Engineer: The target is an acyl-CoA thioesterase from Cryomorphaceae.

Target sequence: MKKSYPIHIRYNDIDSMGHVNNAVYLSYFEQARIDHFSEHVGKDWDWQTEGTLLARNEVDYKVPILLNDKPRIEVWVSQMGTKSMDVSYRIVKDVKGEEVLCTTGKSIVVCFNYQTQKTIPVPVKWREIVEKEV

Starting minibinder: GASDRPFFIRSRASIRAAAEVARLANEYGLQMLHDRMEPDPDDPDIIHMYVTLRNRRGHEGDFHVVVDRAGDLSAEEIDKLRRDFEDLARR

This is the structural model for those sequences.
Amino acid sequence: MKKSYPIHIRYNDIDSMGHVNNAVYLSYFEQARIDHFSEHVGKDWDWQTEGTLLARNEVDYKVPILLNDKPRIEVWVSQMGTKSMDVSYRIVKDVKGEEVLCTTGKSIVVCFNYQTQKTIPVPVKWREIVEKEV
Amino acid sequence: GASDRPFFIRSRASIRAAAEVARLANEYGLQMLHDRMEPDPDDPDIIHMYVTLRNRRGHEGDFHVVVDRAGDLSAEEIDKLRRDFEDLARR
Repeated sequence: MKKSYPIHIRYNDIDSMGHVNNAVYLSYFEQARIDHFSEHVGKDWDWQTEGTLLARNEVDYKVPILLNDKPRIEVWVSQMGTKSMDVSYRIVKDVKGEEVLCTTGKSIVVCFNYQTQKTIPVPVKWREIVEKEV
Repeated sequence: GASDRPFFIRSRASIRAAAEVARLANEYGLQMLHDRMEPDPDDPDIIHMYVTLRNRRGHEGDFHVVVDRAGDLSAEEIDKLRRDFEDLARR
């Protein structure tokens, strides 16, 4: 089951073309995946010892997002490895009662302990969360 | 093997690189359709960025951008991108 979060567009997100700057989408992706996992593991999760590294980002820009839009981001784990996860995203907005697909994306993240500087297996709690969503 | 080693992009570096390339693209009136970033498999100081841009006439171009670990482009890379983007903008 995909989770959906509102995107709170800030004035500084908008570039001189009147659209959300392309780089800002990467920040929306990051916040969405953190919100997704934090919702299940709690705000006290130790991201230092059971965190992630970003191994790849991909973004397809389809429909620009404007300051007065009210977009939301859908986030889910689309593939899981032993130490990695593919996290997929859809950014959508409602226009006159119809859903418009604005952006798709994918992040590949590797589970990592920042204190030991070593990769780790996907934490059991994270694996359980993903398995419940299927 | 190389698949056992962590390859990563600092989040701040990816955002910085995307912002600079987007700024350059906007300067030439080019619309970004796709970007992808991944670390170099052998050099931890290199991030590879691949972008697809479209000009006002609908012509598209694909570009490979080399950025450093902090997300910065060298002066040489910027000069190359300006030439490439100008060429696409004229097509």

Analyst: All structures and binding effects here are computed, not measured.

Engineer: What does Ser11→Asp + Ile15→Leu + His34→Tyr do to the binder? Ser11 hydrogen-bonds to target Glu30, Ile15 rests against target Leu26 and Ser27, and His34 hydrogen-bonds to target Asp60 and the Val59 backbone.

Analyst: It is predicted to bind far worse, with no reliable placement, so the starting design remains the incumbent. Aspartate may repel target Glu30, but any of the mutations could contribute.

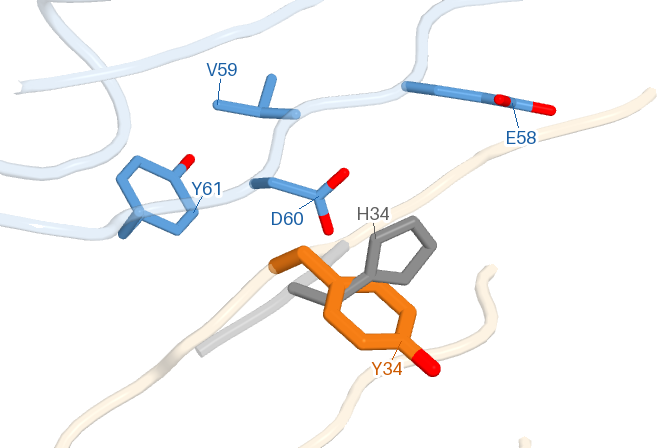
His34→Tyr is overlaid on the incumbent's pose near target Val59 and Asp60, with the old side chain gray, the new one orange and target residues blue. Dashes in these pictures mark polar contacts in a single prediction; only those that persist from model to model count as bonds in the text.

Engineer: And Ala18→Asp + Ala22→Gln + Met37→Asn? Ala18 touches target Ala23, Ala22 grazes target Asn21 and Asn22, and Met37 pairs backbones with target Asn57.

Analyst: Predicted binding is sharply reduced. Asp18 and Gln22 gain hydrogen bonds and the backbone pairing survives, but binder Asn26 loses its bond to target Asp15. Placing a charge against target Ala23 and Leu26 may also be costly.

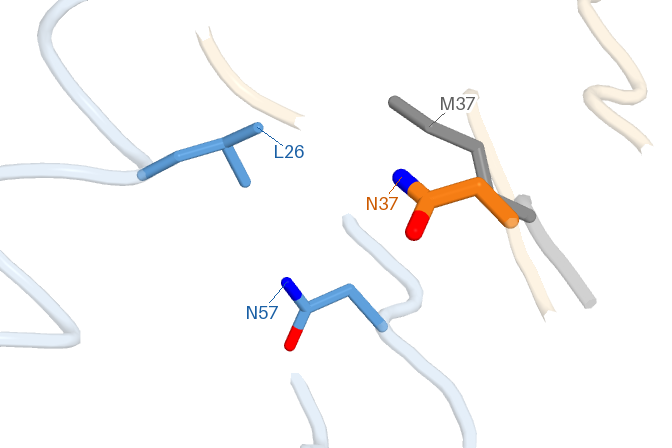
Met37→Asn is shown with target Leu26 and Asn57.

Engineer: What about Ile15→Val + Met32→Leu + Leu33→Phe? Ile15 lies on the target helix, Met32 contacts target Asn22 and Tyr61, and Leu33 pairs backbones with that tyrosine.

Analyst: This is predicted to be strongly deleterious, and the binder finds no dependable position. All the replacements are hydrophobic, so shape may matter here.

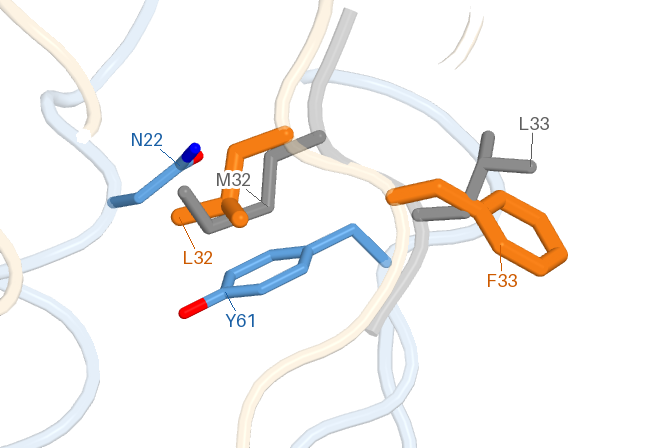
Met32→Leu + Leu33→Phe is overlaid near target Asn22 and Tyr61.

Engineer: Ile15→Gly + Leu33→Glu + Glu38→Arg revisits two of those sites and changes Glu38, which forms a salt bridge with target Arg56.

Analyst: The variant is predicted to bind much worse, and its pose is uncertain. Glycine removes a packing side chain and tends to destabilize helices, while Arg38 would face a like charge. Either could hurt.

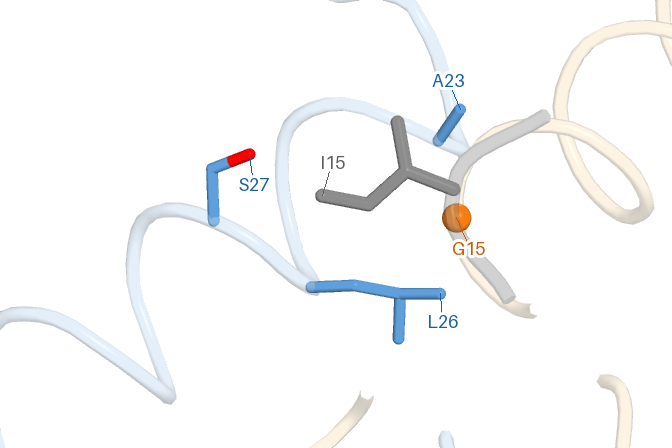
Ile15→Gly is overlaid near target Ala23, Leu26 and Ser27.

Engineer: How about Phe7→Tyr + Leu33→Lys + Met37→Thr? Phe7 brushes target Leu54 and Ala55, and the other two pair with the target's strand.

Analyst: That is expected to hurt badly, leaving no trustworthy pose. Backbone pairing needs no particular side chain, but polar replacements might unsettle the binder's own strand.

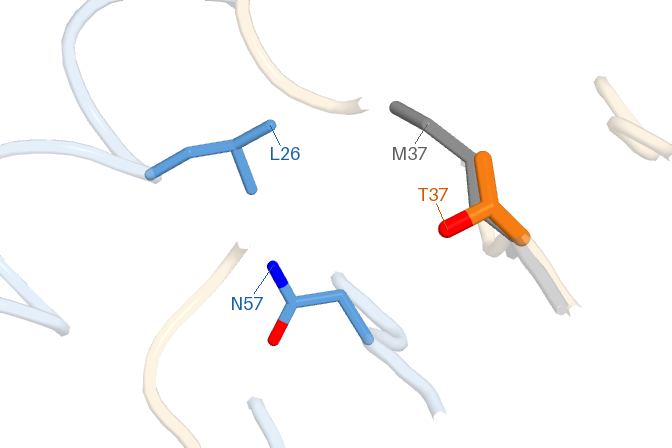
Met37→Thr is overlaid near target Leu26 and Asn57.

Engineer: Take Ala19→Val + Met37→Ile. Ala19 only skims target Asn21 and Ala23, and Met37 has its backbone bond to target Asn57.

Analyst: Predicted binding is reduced. Val19 settles against target Ala23 and Ile37 keeps the backbone bond, so the contacts don't explain the decline.

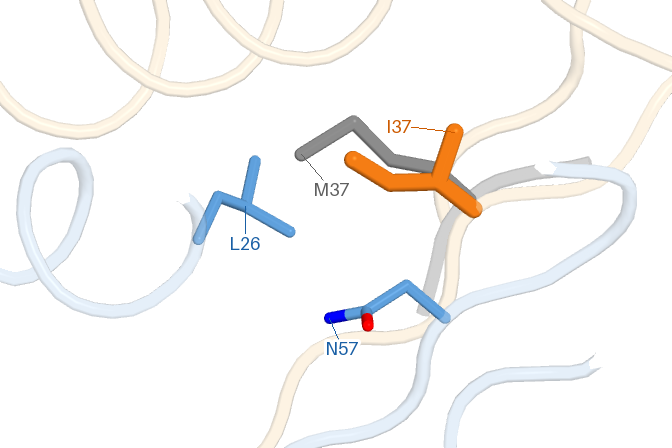
Met37→Ile is shown with target Leu26 and Asn57.

Engineer: What happens with Ile9→His + Leu33→Phe? Ile9 both packs against target Leu54 and pairs with its backbone, while Leu33 pairs with target Tyr61.

Analyst: It is predicted to impair binding. Phe33 retains its pairing, but His9 has no lasting contact with the target. That suggests an aliphatic side chain helps anchor this binder loop.

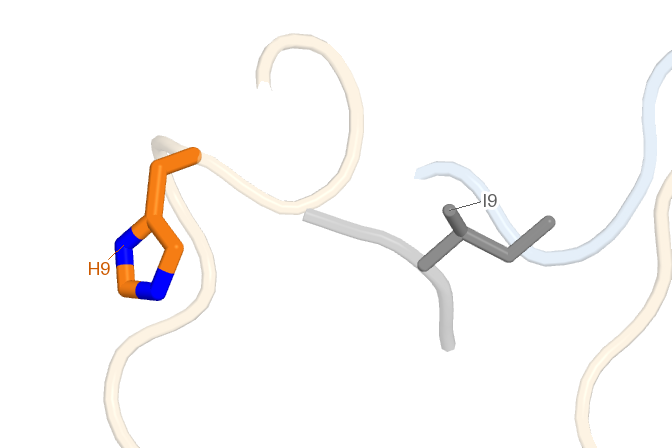
Ile9→His is shown with the old binder overlaid on the new pose.

Engineer: And Ala18→Gly + Met37→Glu, at the contacts with target Ala23 and Asn57?

Analyst: Binding is predicted to be far weaker. Gly18 hardly reaches target Ala23, although Glu37 stays paired and binder Phe8 gains contacts. Lost packing is plausible, but every variant replacing Met37 so far also fares worse.

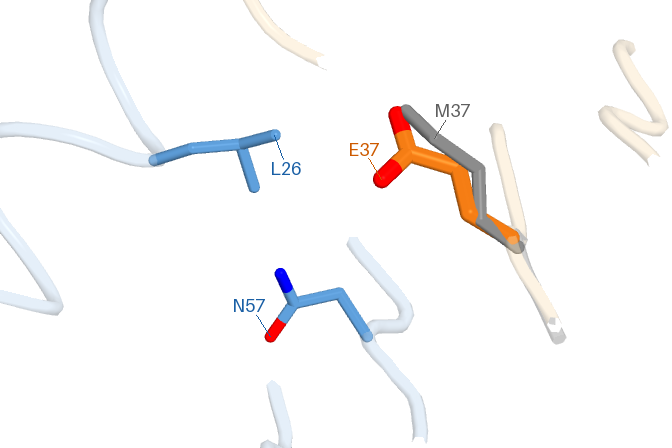
Met37→Glu is shown with target Leu26 and Asn57.

Engineer: What of Ala2→Tyr + Ser3→Gly + Ala18→Leu? The first two, in the N-terminal loop, have no persistent target contact, and Ala18 touches target Ala23.

Analyst: This variant is predicted to bind better and becomes the incumbent. Leu18 reaches target Asn22 as well as Ala23, and binder Ile9 and Ala22 gain packing, though Ser11's bond to target Glu30 drops out. Tyr2 and Gly3 show no stable contact here. Leucine may fill the space between the helices better, but its effect isn't isolated.

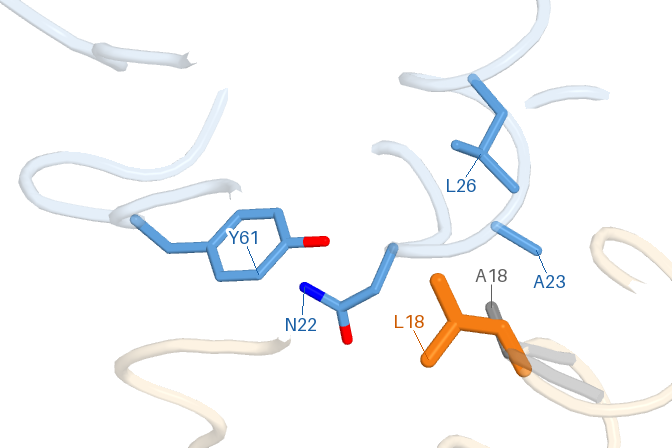
Ala18→Leu is shown with target Asn22, Ala23, Leu26 and Tyr61.

Engineer: From there, what does His34→Val + Asp35→Trp + Arg36→Asn do? His34 bonds to target Val59 and Asp60. Asp35 pairs with target Val59 and hydrogen-bonds to Tyr61, touching both. Arg36 lies against target Glu58, near the like-charged Arg56.

Analyst: It is predicted to be severely deleterious, with no convincing pose. Tryptophan may crowd the paired strands, and the other replacements give up side chains suited to the target's acidic residues.

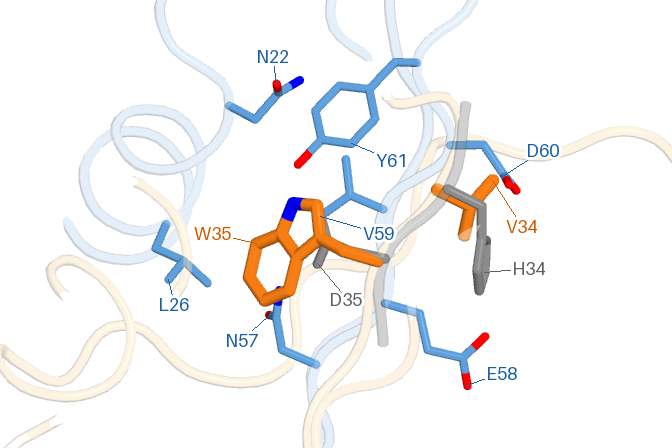
His34→Val + Asp35→Trp is overlaid near target Val59, Asp60 and Tyr61.

Engineer: Consider Phe8→Trp + Met32→Asp + Pro39→Phe. Phe8 sits on target Leu53, Met32 on target Asn22 and Tyr61, and Pro39 just reaches target Ala55.

Analyst: Predicted binding is reduced, and the pose shifts. Trp8 moves to target Glu30 and Ile34, Asp32 hydrogen-bonds to target Asn22, and Phe39 pairs with target Ala55. Binder Ile9 loses its hold on target Leu54, which may outweigh those gains.

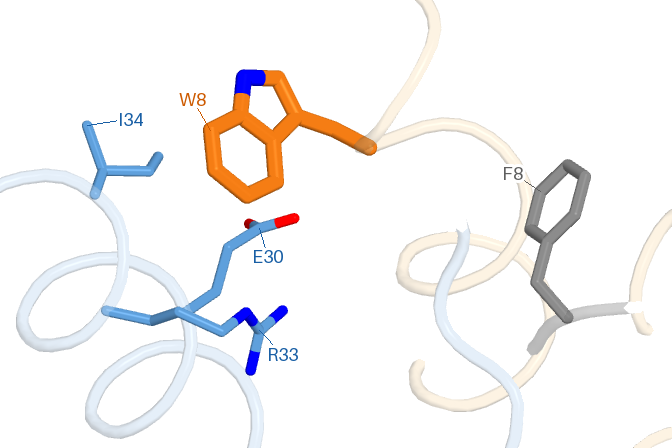
Phe8→Trp is shown near target Glu30, Arg33 and Ile34, with the old binder overlaid on the new pose.

Engineer: How does Phe8→Tyr + Arg36→Tyr fare, at the contacts with target Leu53 and Glu58?

Analyst: It is expected to hurt greatly, and no clear placement emerges. A hydroxyl may suit the nonpolar Leu53 contact poorly, while Tyr36 removes a charge that complements target Glu58.

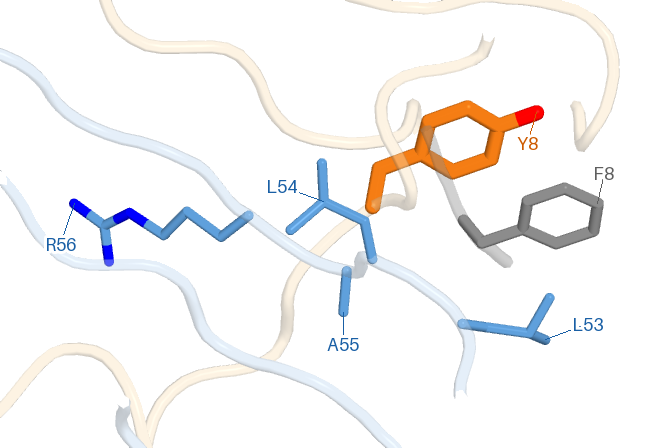
Phe8→Tyr is overlaid near target Leu53, Leu54 and Ala55.

Engineer: And His34→Met + Arg36→Tyr, where the old residues meet target Glu58, Val59 and Asp60?

Analyst: The variant is predicted to bind far worse, again without a reliable pose. This acidic stretch probably prefers polar or basic partners.

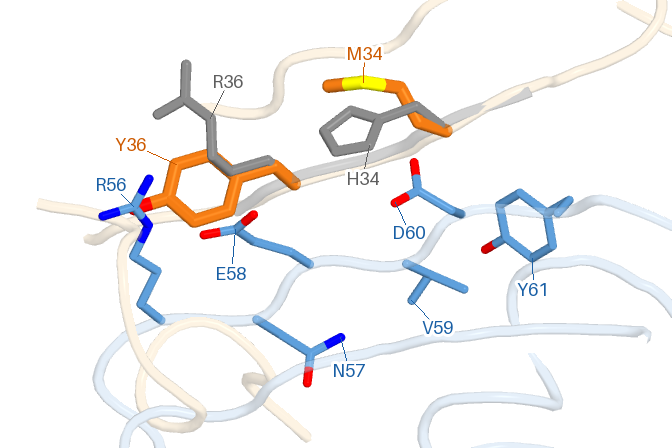
His34→Met + Arg36→Tyr is overlaid near target Glu58, Val59 and Asp60.

Engineer: Arg5→Tyr + Arg36→Tyr combines the change beside target Glu58 with one at a loop residue lacking regular target contact.

Analyst: Predicted binding is greatly reduced, and the placement is uncertain. Tyr36 is common to three such results, making it the likely cause, though it never appears alone.

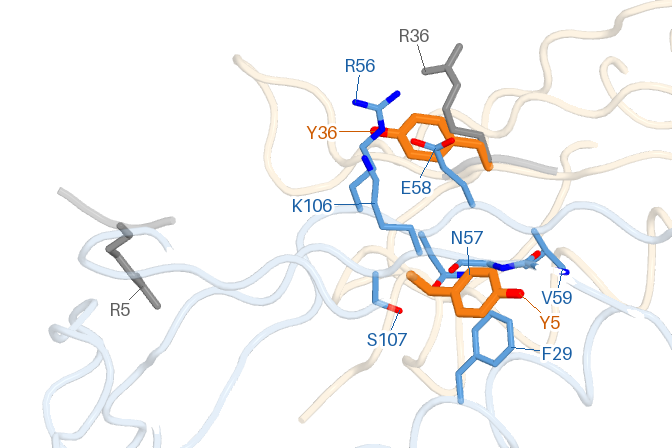
Arg5→Tyr + Arg36→Tyr is overlaid near target Phe29, Arg56 and Glu58.

Engineer: What about Ile9→Arg + Glu38→Ile? Ile9 now lies along target Leu54, Ala55 and Arg56, and Glu38 forms the salt bridge to that arginine.

Analyst: This is predicted to impair binding heavily, with no credible pose. It puts a charge at a largely hydrophobic contact and removes the salt bridge's acid, and both may matter.

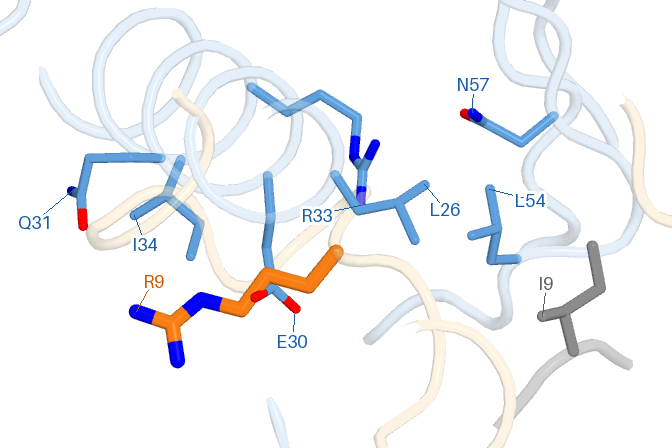
Ile9→Arg is overlaid near target Leu26, Glu30 and Leu54.

Engineer: And Asp35→Ser + Pro39→Ala? Asp35 engages target Val59 and Tyr61, while Pro39 grazes target Ala55.

Analyst: Predicted binding is improved, so both mutations join the incumbent. Ser35 keeps the backbone pairing with target Val59 and the hydrogen bond to Tyr61, and Ala39 still only grazes the target. Binder Glu38 gains packing against target Arg56, while Leu18 loses touch with target Asn22. Serine may provide the same bonds without burying a charge, or removing proline may relax the strand.

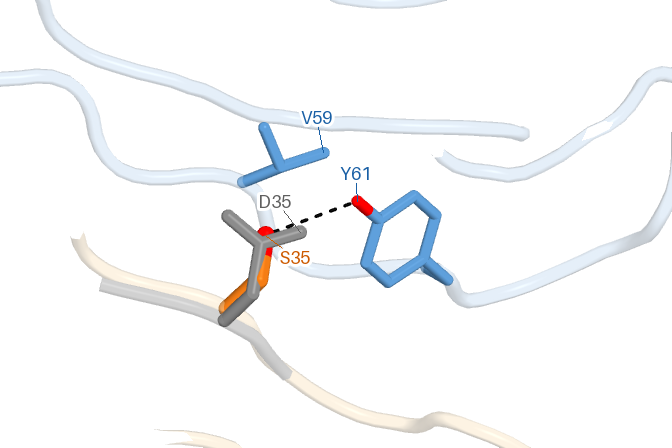
Asp35→Ser is shown with target Val59 and Tyr61.

Engineer: What does Asn26→Gln + His34→Arg do? Asn26 hydrogen-bonds to target Asp15 and touches Met17, and His34 bonds to target Val59 and Asp60.

Analyst: It is predicted to be roughly neutral, so the incumbent stays. Gln26 preserves the bond to target Asp15. Arg34 rests against target Asp60 without histidine's hydrogen bonds, and its positive charge may compensate.

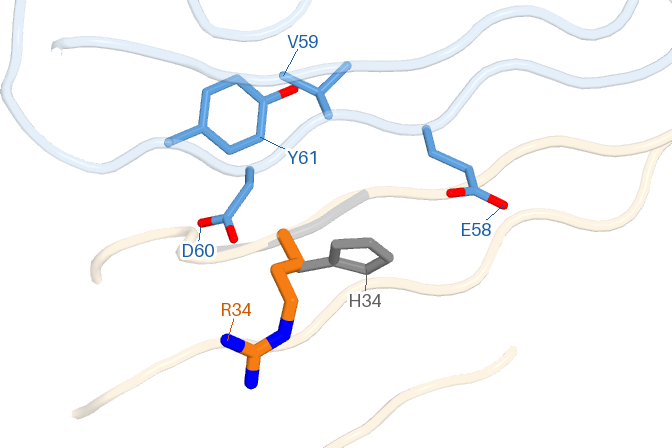
His34→Arg is shown with target Glu58, Val59, Asp60 and Tyr61.

Engineer: How about Ser11→His + Leu73→Ile + Leu81→Ala? Ser11 again hydrogen-bonds to target Glu30 in this incumbent, and neither leucine has a consistent target contact.

Analyst: Predicted binding is essentially unchanged, and the variant isn't adopted. His11 keeps that bond and adds packing against target Leu26 and Glu30, while Ile73 and Ala81 stay out of the interface. Position 11 appears to tolerate another hydrogen-bond donor.

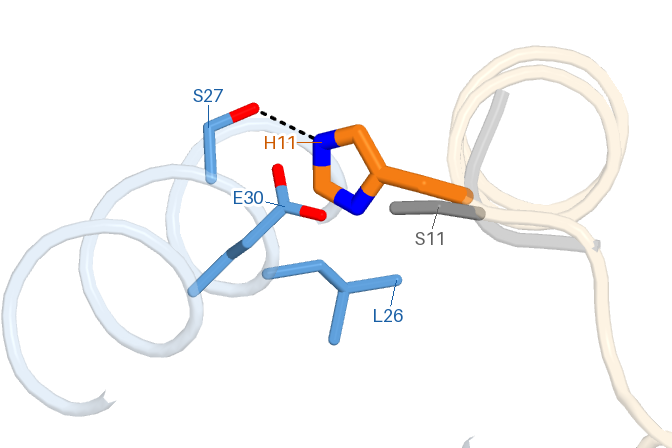
Ser11→His is shown with target Leu26, Ser27 and Glu30.

Engineer: Which design comes out best overall?

Analyst: The one carrying Ala2→Tyr + Ser3→Gly + Ala18→Leu + Asp35→Ser + Pro39→Ala. It is predicted to bind better than the start, with a confidently modelled interface. Here Tyr2 does touch target Ala55 and Val110, and the Gly3 backbone bonds to target Thr119, so the loop mutations may contribute too.

Final sequence: GYGDRPFFIRSRASIRALAEVARLANEYGLQMLHSRMEADPDDPDIIHMYVTLRNRRGHEGDFHVVVDRAGDLSAEEIDKLRRDFEDLARR

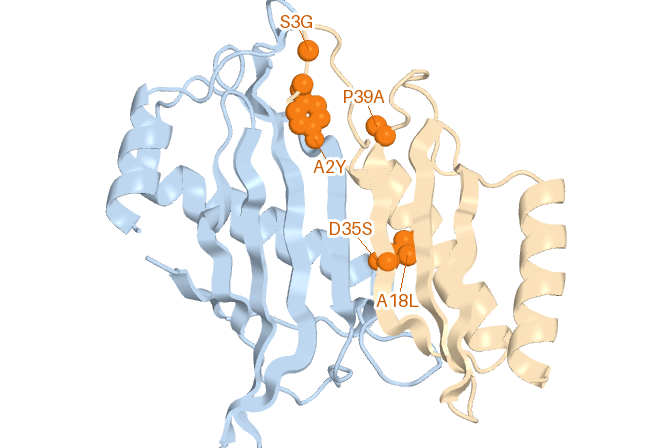
The whole final complex has the target in pale blue, the binder in pale orange and the mutated side chains as orange spheres.

Engineer: What does this target want from a binder?

Analyst: The predictions favor a strand whose residues 33, 35 and 37 pair with target Tyr61, Val59 and Asn57. Along it, they favor histidine or arginine at 34 for target Asp60, a small polar residue at 35, arginine at 36 for target Glu58, and glutamate at 38 for target Arg56. Met32, Leu33 and Met37 seem best retained.

They also favor hydrophobic anchors: Phe8 and Ile9 on target Leu53 and Leu54, and Ile15 and Leu18 against the target helix at Ala23 and Leu26. Hydrogen-bond donors at 11 and 26 suit target Glu30 and Asp15.

They disfavor charge or glycine at those anchors, aromatic bulk at 34 through 36, and losing the salt bridge. Since mutations always come in groups, each single-position preference remains an inference.